Scientist: The target is a DUF4102 domain-containing protein from Pseudomonas: MRVGCVCSLTTKTVEKIIRAGLAGMTNDGDGLYLKVGRSGGASWIFRYKIAGKSRDMGLGGSPEVSLAKAREKAAEARSRSAHQS

The starting antibody Fv is: VH: QVQLVESGPEMRKPGESLKISCKTSGYSFTSYWIAWVRQLPGKGLQWMGIIFPGDSETRYHPSVQGHVTMSTDSSLTTAYLQWSSLKASDTGIYYCARPLRKYRPKSPLDSWGQGTLVTVSS VL: DIQLTQSPDSLAVSLGERATINCKSSQSLYDDDDGKNYLAWYQHKSGQPPKLLFFWAPTRASGVSDRFSGSGSGTDFTLTIDNLQAEDVALYYCQHTFDEVPNFGQGTKLEIK

The predicted pose of the binder on its target:
């Protein structure tokens, strides 16, 4: 079982995170995170770095934006970030 | 079309048990919480709690914790509210409702049952 | 514990005029993580179930007339009904969905003057 590894989200774990409603961020990999705010709202975040500093980009709400769609949006954002760096 | 159809009016005496139902249709039963909201005589709307179908995770308003029990039957797409021992102060209208958003325990209530009148008197 | 206080408790407004109902929260309902205020409005007509009018303060629910509008932020919120019609006679409730006990306000009774 995982010790120190980054594990990808699944639709089931996304469901459980939203149901819990606890503030925090959960990593899917490649800069994609599921964020839950203090009021329980859930959204997708793409985190990237510019000059060593982390930046966050909103990719839409969860589960309205699906895990699969969020991964697509993150890939698009990675491509744009690479062209601009 | 999302529908929630509640069981009919009930008359009981204090100390009796009661189980009322909320039959749902038109949506994925296991993807949404079900809320119960009541209106007691001369009072406004009071949120009683929520239950998530399938695994029956529940969250109760403190004022009804230990007094009522929420449950579901996924094969019947039905939610239940029950009392083991009714009080006269339980007289009121009881609504089931489905939240607007999947999974979120704290969501506005978009679709409502028609309400079940519960009358508890000697 | 978040308390919602509505004002007025009741009001009478002439047909065709504007009705204004206020809801004040004991704590801010604004979440800076998503920029939303977690406040909803409901209409409750006698003999009918409550009907969701607005959520996130100004966001209109499906099937709600454009004569209704929701506004406000933080602790102060307003439901406005323009061009009042006879069918608007009802009790109106605000509700927060900010914490673990999503309480309603005490309600506001709207009548035709």
């Amino acid at each position: 079982m995982r010790v120190g590894c980054v594990c990808s989200l699944t639709t089931k774990t996304v469901e459980k995170i939203i149901r819990a409603g606890l503030a925090g961020m959960t990593n899917d990999g490649d800069g994609l995170y599921l964020k839950v705010g203090r009021s329980g709202g859930a959204s997708w975040i793409f985190r990237y770095k510019i000059a060593g500093k982390s930046r966050d980009m909103g990719l839409g709400g969860s589960p309205e934006v699906s895990l699969a769609k969020a991964r697509e949006k993150a890939a698009e954002a990675r491509s744009r970030s690479a062209h601009q760096s | 079309q999302v529908q929630l159809v509640e069981s009919g009016p009930e008359m009981r005496k204090p100390g009796e048990s009661l189980k009322i139902s909320c039959k749902t249709s038109g949506y994925s039963f296991t993807s949404y919480w079900i809320a119960w909201v009541r209106q007691l005589p001369g009072k406004g709307l009071q949120w009683m709690g929520i239950i998530f179908p399938g695994d029956s995770e529940t969250r109760y308003h403190p004022s009804v914790q230990g007094h009522v029990t929420m449950s579901t039957d996924s094969s019947l797409t039905t939610a239940y509210l029950q009392w083991s021992s009714l009080k006269a102060s339980d007289t009121g209208i009881y609504y089931c409702a489905r939240p607007l958003r999947k999974y979120r325990p704290k969501s506005p209530l978009d679709s409502w049952g028609q309400g079940t009148l519960v009358t508890v008197s000697s | 514990d978040i308390q919602l206080t509505q004002s007025p408790d009741s009001l009478a407004v002439s047909l065709g005029e504007r009705a204004t109902i206020n809801c004040k929260s004991s704590q801010s309902l604004y979440d800076d993580d998503d920029g939303k205020n977690y406040l909803a409005w409901y209409q409750h007509k006698s003999g009918q179930p409550p009907k969701l009018l607005f959520f996130w303060a100004p966001t209109r629910a499906s099937g709600v007339s454009d004569r209704f509008s929701g506004s406000g932020s933080g602790t102060d919120f307003t439901l406005t009904i323009d061009n009042l019609q006879a069918e608007d006679v009802a009790l109106y409730y605000c509700q927060h969905t900010f914490d673990e006990v999503p309480n309603f306000g005490q309600g506001t009774k709207l009548e035709i003057k």

Colleague: All structures and binding effects here come from a predictive model, not from laboratory measurement.

Scientist: Numbering each chain sequentially, what happens with heavy chain (HC) lysine 102 to arginine and lysine 106 to arginine?

Colleague: Predicted affinity rises, and this becomes the template. HC Lys102 only grazes target Ile18 and Pro63, whereas Arg102 rests against Pro63. HC Arg106 keeps lysine's hydrogen bond to the target's Ser39 backbone and also reaches that of Gly21. Arginine's broad, hydrogen-bonding tip may suit exposed backbone, though either swap could be responsible.

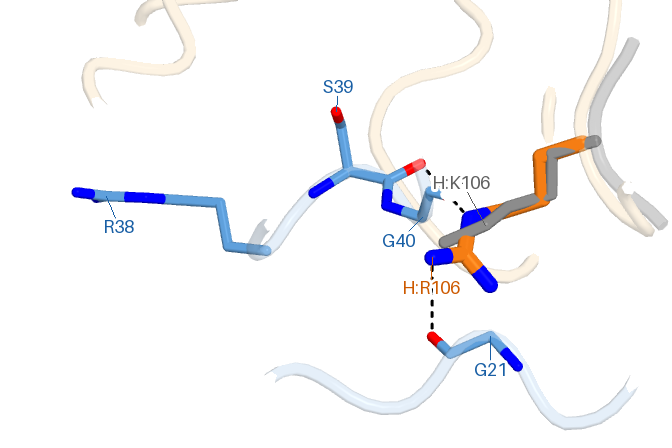
HC lysine 106 to arginine near target Gly21 and Ser39, with the old side chain gray, the new orange and target residues blue. Each close-up shows one of several predicted models, with close polar atoms joined by dashes; the text follows the consensus of the predictions, so the two can differ.

Scientist: What about HC arginine 106 to asparagine with light chain (LC) phenylalanine 98 to tyrosine?

Colleague: Predicted affinity falls, so the template stays. HC Asn106, probably too short, loses the bonds to target Gly21 and Ser39. LC Tyr98 still touches target Ser39 but leaves Arg38. Elsewhere, LC Asp31 loses its salt bridge to target Arg38, and HC Arg59 its bond to target Ala20.

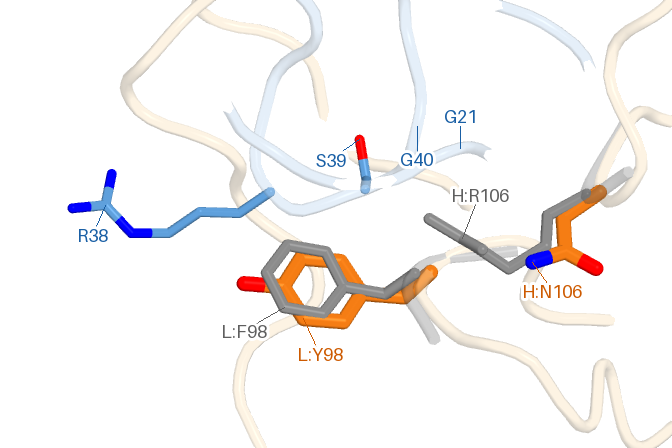
HC arginine 106 to asparagine and LC phenylalanine 98 to tyrosine, near target Gly21, Arg38 and Ser39.

Scientist: And HC tyrosine 103 to aspartate?

Colleague: Predicted affinity decreases sharply, and the swap is dropped. The tyrosine lies against target Glu15, Ile18 and Pro63; with aspartate, no reliable complex emerges. A small, negative side chain presumably covers this partly hydrophobic patch poorly and may repel Glu15.

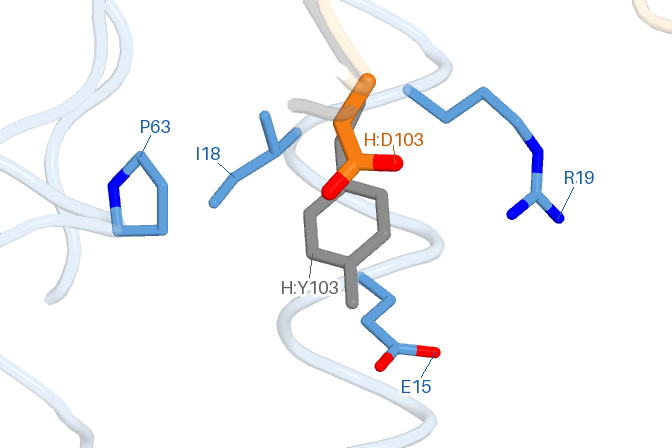
HC tyrosine 103 to aspartate, near target Glu15, Ile18 and Pro63.

Scientist: Suppose a trial combines HC arginine 101 to tyrosine, HC proline 105 to tyrosine and LC aspartate 31 to threonine.

Colleague: Predicted affinity is higher, and all three enter the template. HC 101 gives up its salt bridge to target Glu64, and HC 105 goes from packing against target Arg19 and Gly21 to brushing Arg19 and Ala20. LC 31 trades a salt bridge to target Arg38 and bonds to Ser39 for a hydrogen bond to Arg38. HC Tyr103 gains contact with target Arg19, and HC Arg106 shifts its Ser39 bond to Arg38. With so much lost, the contacts don't explain the gain.

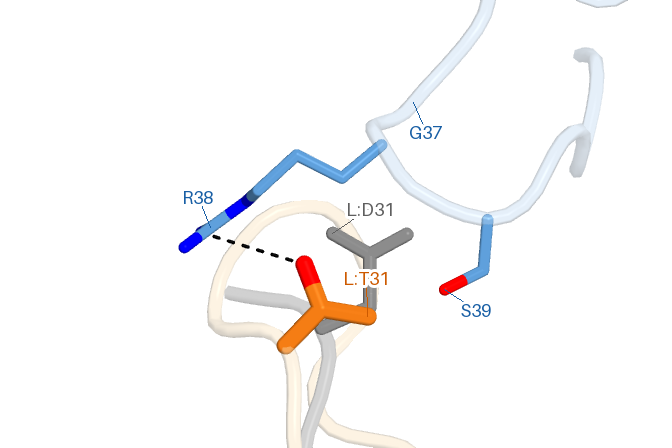
LC aspartate 31 to threonine, near target Gly37, Arg38 and Ser39.

Scientist: How does LC tyrosine 38 to threonine fare?

Colleague: Predicted affinity increases, making this the template. Both side chains touch target Ser39, but HC Arg104 now hydrogen bonds to that serine's backbone and side chain and packs against Gly40. Removing the ring may let the loops settle differently, outweighing losses such as LC Thr31's bond to target Arg38.

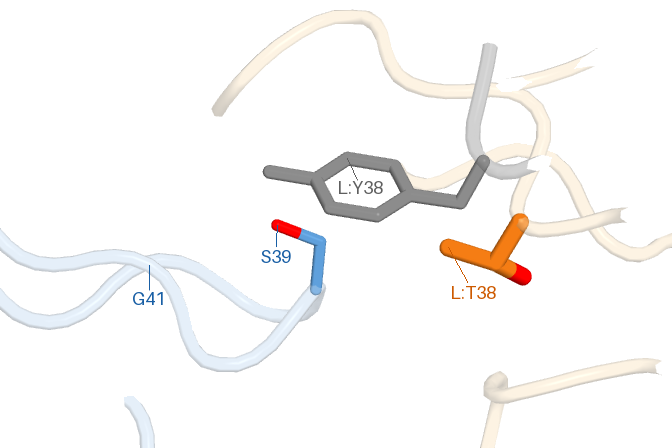
LC tyrosine 38 to threonine, near target Ser39 and Gly41.

Scientist: What follows from HC arginine 106 to phenylalanine plus LC aspartate 33 to glycine?

Colleague: The variant is far less likely to bind, by the model, and is set aside without a dependable pose. Phenylalanine cannot replace HC Arg106's hydrogen bonds to the target's Gly21 and Arg38 backbone. Glycine removes an LC side chain that lies along target Gly37 and Arg38. Either loss could matter.

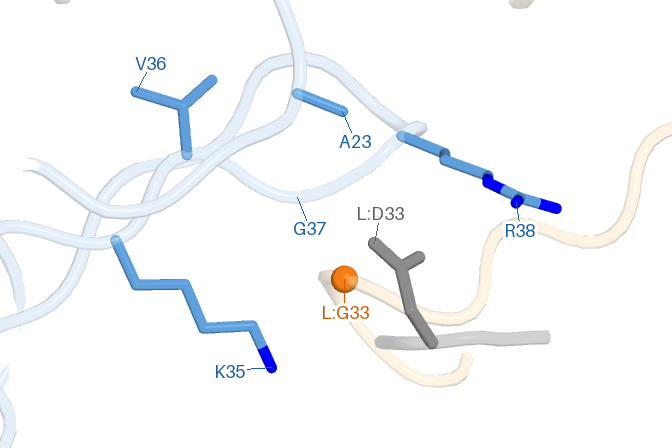
LC aspartate 33 to glycine, laid onto the template's pose near target Lys35, Gly37 and Arg38.

Scientist: Take HC tyrosine 105 to glycine with LC aspartate 32 to asparagine.

Colleague: Predicted affinity is lower, and neither is kept. HC 105 loses only light contact with target Arg19 and Ala20, though glycine may loosen the loop. Neutral LC Asn32 forfeits the salt bridge to target Arg38. A regained bond from HC Arg59 to target Arg19 apparently doesn't compensate.

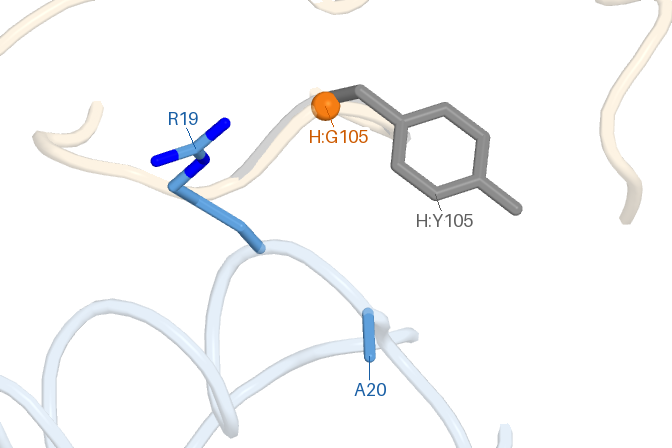
HC tyrosine 105 to glycine, near target Arg19 and Ala20.

Scientist: What does HC arginine 104 to serine do?

Colleague: Predicted affinity falls steeply, leaving the template unchanged. Arginine bonds to target Ser39 and lies across Gly40 and Gly41, while serine only bonds to the Gly40 backbone. Glycines leave backbone exposed, and a short side chain probably covers too little of it.

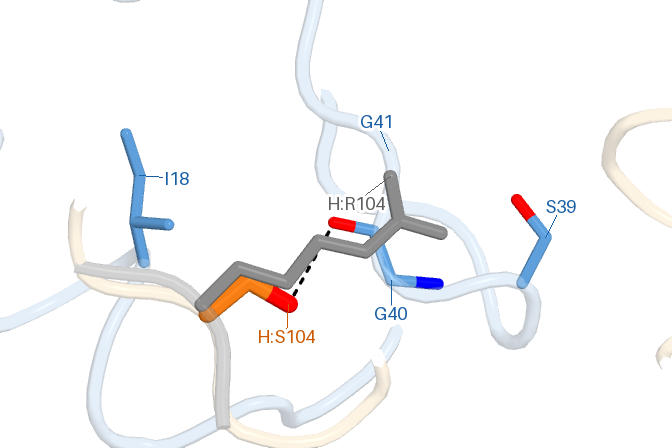
HC arginine 104 to serine, near target Ser39, Gly40 and Gly41.

Scientist: Consider HC arginine 102 to threonine, HC tyrosine 103 to methionine and LC aspartate 33 to tyrosine.

Colleague: Predicted affinity is much lower, so all are discarded. The original HC pair covers target Pro63, with Tyr103 also on Glu15 and Ile18, while LC Asp33 bonds to target Lys35 and Arg38. The variant cannot be placed reliably. Disturbing both patches may be too much, but no one swap can be blamed.

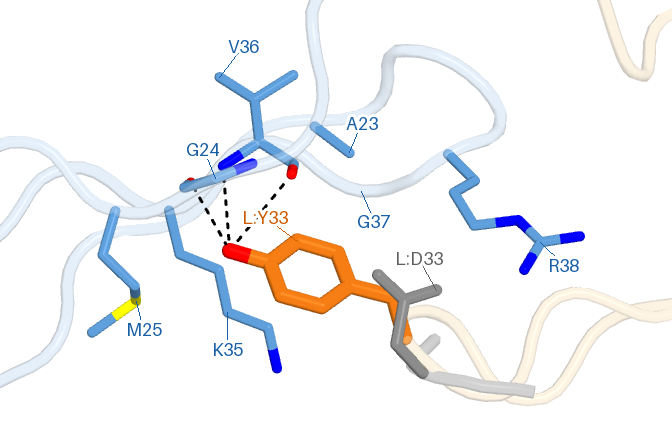
LC aspartate 33 to tyrosine, near target Lys35, Gly37 and Arg38.

Scientist: And HC arginine 102 to lysine with HC arginine 106 to glutamine?

Colleague: Predicted affinity decreases, and both arginines stay. HC Lys102 still packs against target Pro63. HC Gln106 keeps the bond to target Arg38's backbone and touches Ser39, but misses Gly21, while LC Asp34 slips off target Gly37. Arginine's reach at 106 again seems useful, though this trial doesn't isolate it.

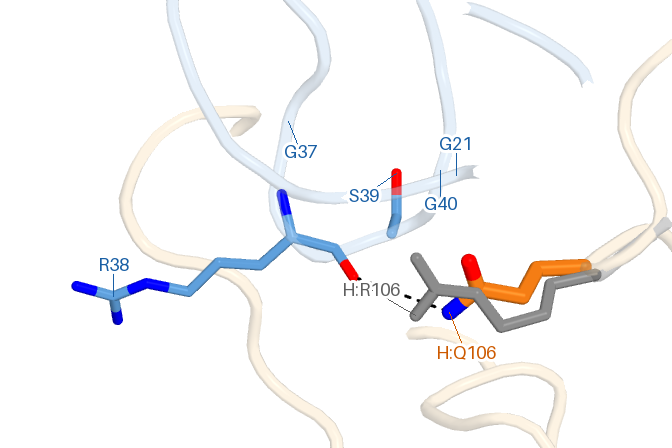
HC arginine 106 to glutamine, near target Gly21, Arg38 and Ser39.

Scientist: How about HC arginine 104 to threonine?

Colleague: There is a large fall in predicted affinity, so the template holds. Like serine, threonine bonds only to target Gly40's backbone, abandoning Ser39 and Gly41. HC Asp55 also loses its salt bridge to target Lys16. A small hydroxyl side chain seems a poor substitute here.

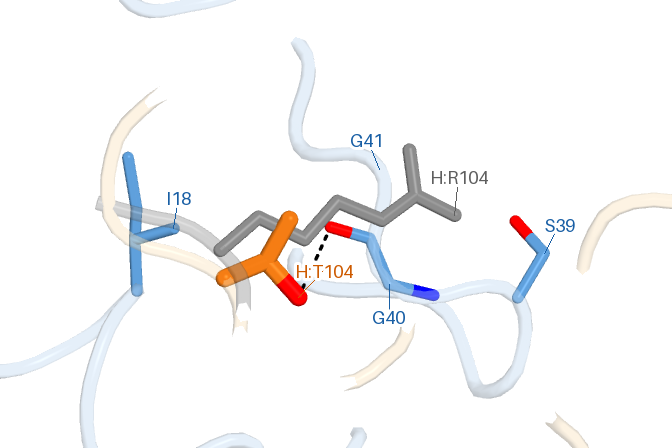
HC arginine 104 to threonine, near target Ser39, Gly40 and Gly41.

Scientist: What comes of HC tyrosine 103 to leucine with HC arginine 104 to tyrosine?

Colleague: By the model, this variant is less likely to bind, and it isn't adopted. HC Leu103 keeps target Glu15, Ile18 and Pro63 and adds Arg19. HC Tyr104 rests on target Gly41 without bonding to Ser39, and LC Asp32's salt bridge to target Arg38 disappears. The decline is milder than with serine or threonine at 104, perhaps because the ring preserves some coverage.

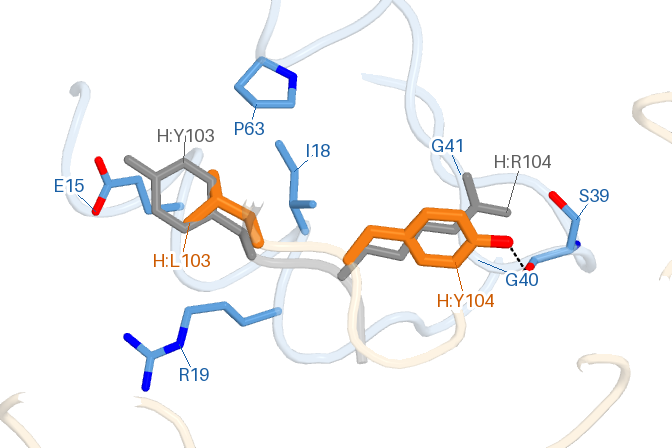
HC tyrosine 103 to leucine and arginine 104 to tyrosine, near target Ile18, Ser39, Gly41 and Pro63.

Scientist: Take HC tryptophan 33 to glycine, HC arginine 104 to leucine and LC aspartate 34 to tyrosine.

Colleague: Predicted affinity is far lower, and none carries forward. No trustworthy pose remains. The swaps remove HC Trp33's ring from target Arg19 and replace HC Arg104 and LC Asp34, both hydrogen-bonding partners of target Ser39. Their separate costs are unknown.

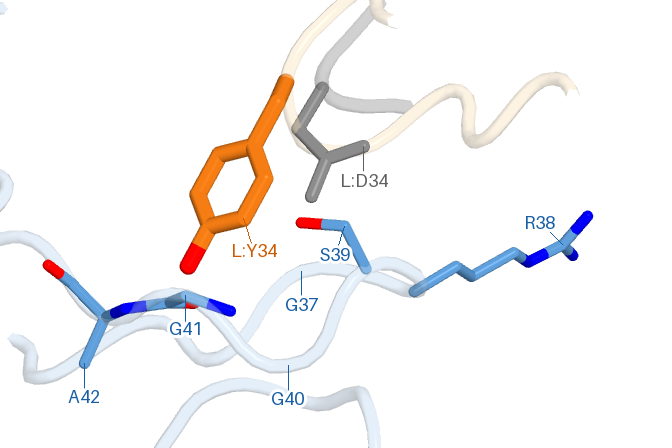
LC aspartate 34 to tyrosine, laid onto the template's pose near target Gly37, Arg38 and Ser39.

Scientist: What about HC glutamate 57 to phenylalanine and HC arginine 106 to tyrosine?

Colleague: Predicted affinity decreases greatly, so the template stands. HC Glu57 forms a salt bridge with target Arg19, and HC Arg106 bonds to target Gly21 and Arg38. With rings replacing both charges, the binding position is uncertain; losing either polar anchor could account for that.

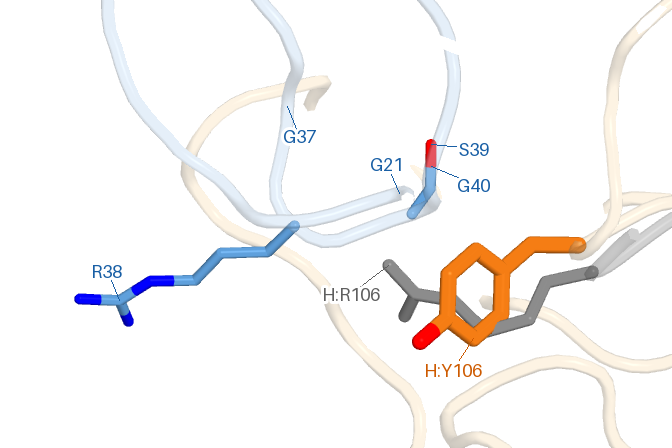
HC arginine 106 to tyrosine, laid onto the template's pose near target Gly21 and Arg38.

Scientist: And HC tyrosine 103 to glycine with LC phenylalanine 98 to isoleucine?

Colleague: The model finds this much less likely to bind, with no convincing pose, and it is dropped. LC Phe98 only skims target Arg38, so the likelier cause is stripping HC Tyr103's ring from target Glu15, Ile18 and Pro63, consistent with the aspartate trial.

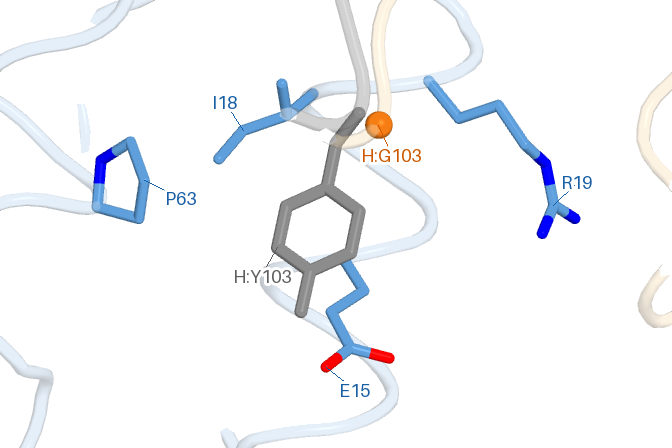
HC tyrosine 103 to glycine, near target Glu15, Ile18 and Pro63.

Scientist: Which design is best overall?

Colleague: The template carrying HC Tyr101, Arg102, Tyr105 and Arg106 with LC Thr31 and Thr38. Its predicted affinity is far higher than the starting design's, and its interface is confidently modelled: VH: QVQLVESGPEMRKPGESLKISCKTSGYSFTSYWIAWVRQLPGKGLQWMGIIFPGDSETRYHPSVQGHVTMSTDSSLTTAYLQWSSLKASDTGIYYCARPLYRYRYRSPLDSWGQGTLVTVSS VL: DIQLTQSPDSLAVSLGERATINCKSSQSLYTDDDGKNTLAWYQHKSGQPPKLLFFWAPTRASGVSDRFSGSGSGTDFTLTIDNLQAEDVALYYCQHTFDEVPNFGQGTKLEIK

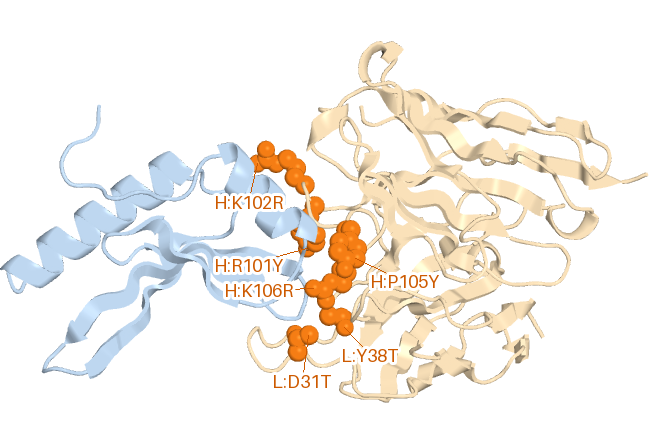
The final complex, target pale blue and binder pale orange, with side chains that differ from the start as orange spheres.

Scientist: So what does this target want from a binder?

Colleague: The predictions favor a large, hydrophobic side chain at HC 103 against target Ile18 and Pro63, with HC Arg102 alongside. They favor long hydrogen-bond donors, Arg104 and Arg106 of the HC, against the backbone around target Gly21 and Arg38 to Gly41, and a compact threonine at LC 38.

The best model also surrounds target Arg19 with aromatic HC Trp33 and Phe52 and acidic HC Asp55 and Glu57, while LC Asp32, Asp33 and Asp34 line target Lys35 to Ser39. None of these is tested alone.

The predictions most clearly disfavor aspartate at HC 103 and small polar residues at HC 104. Combinations that replace HC Arg106 or remove those acidic side chains also fare worse.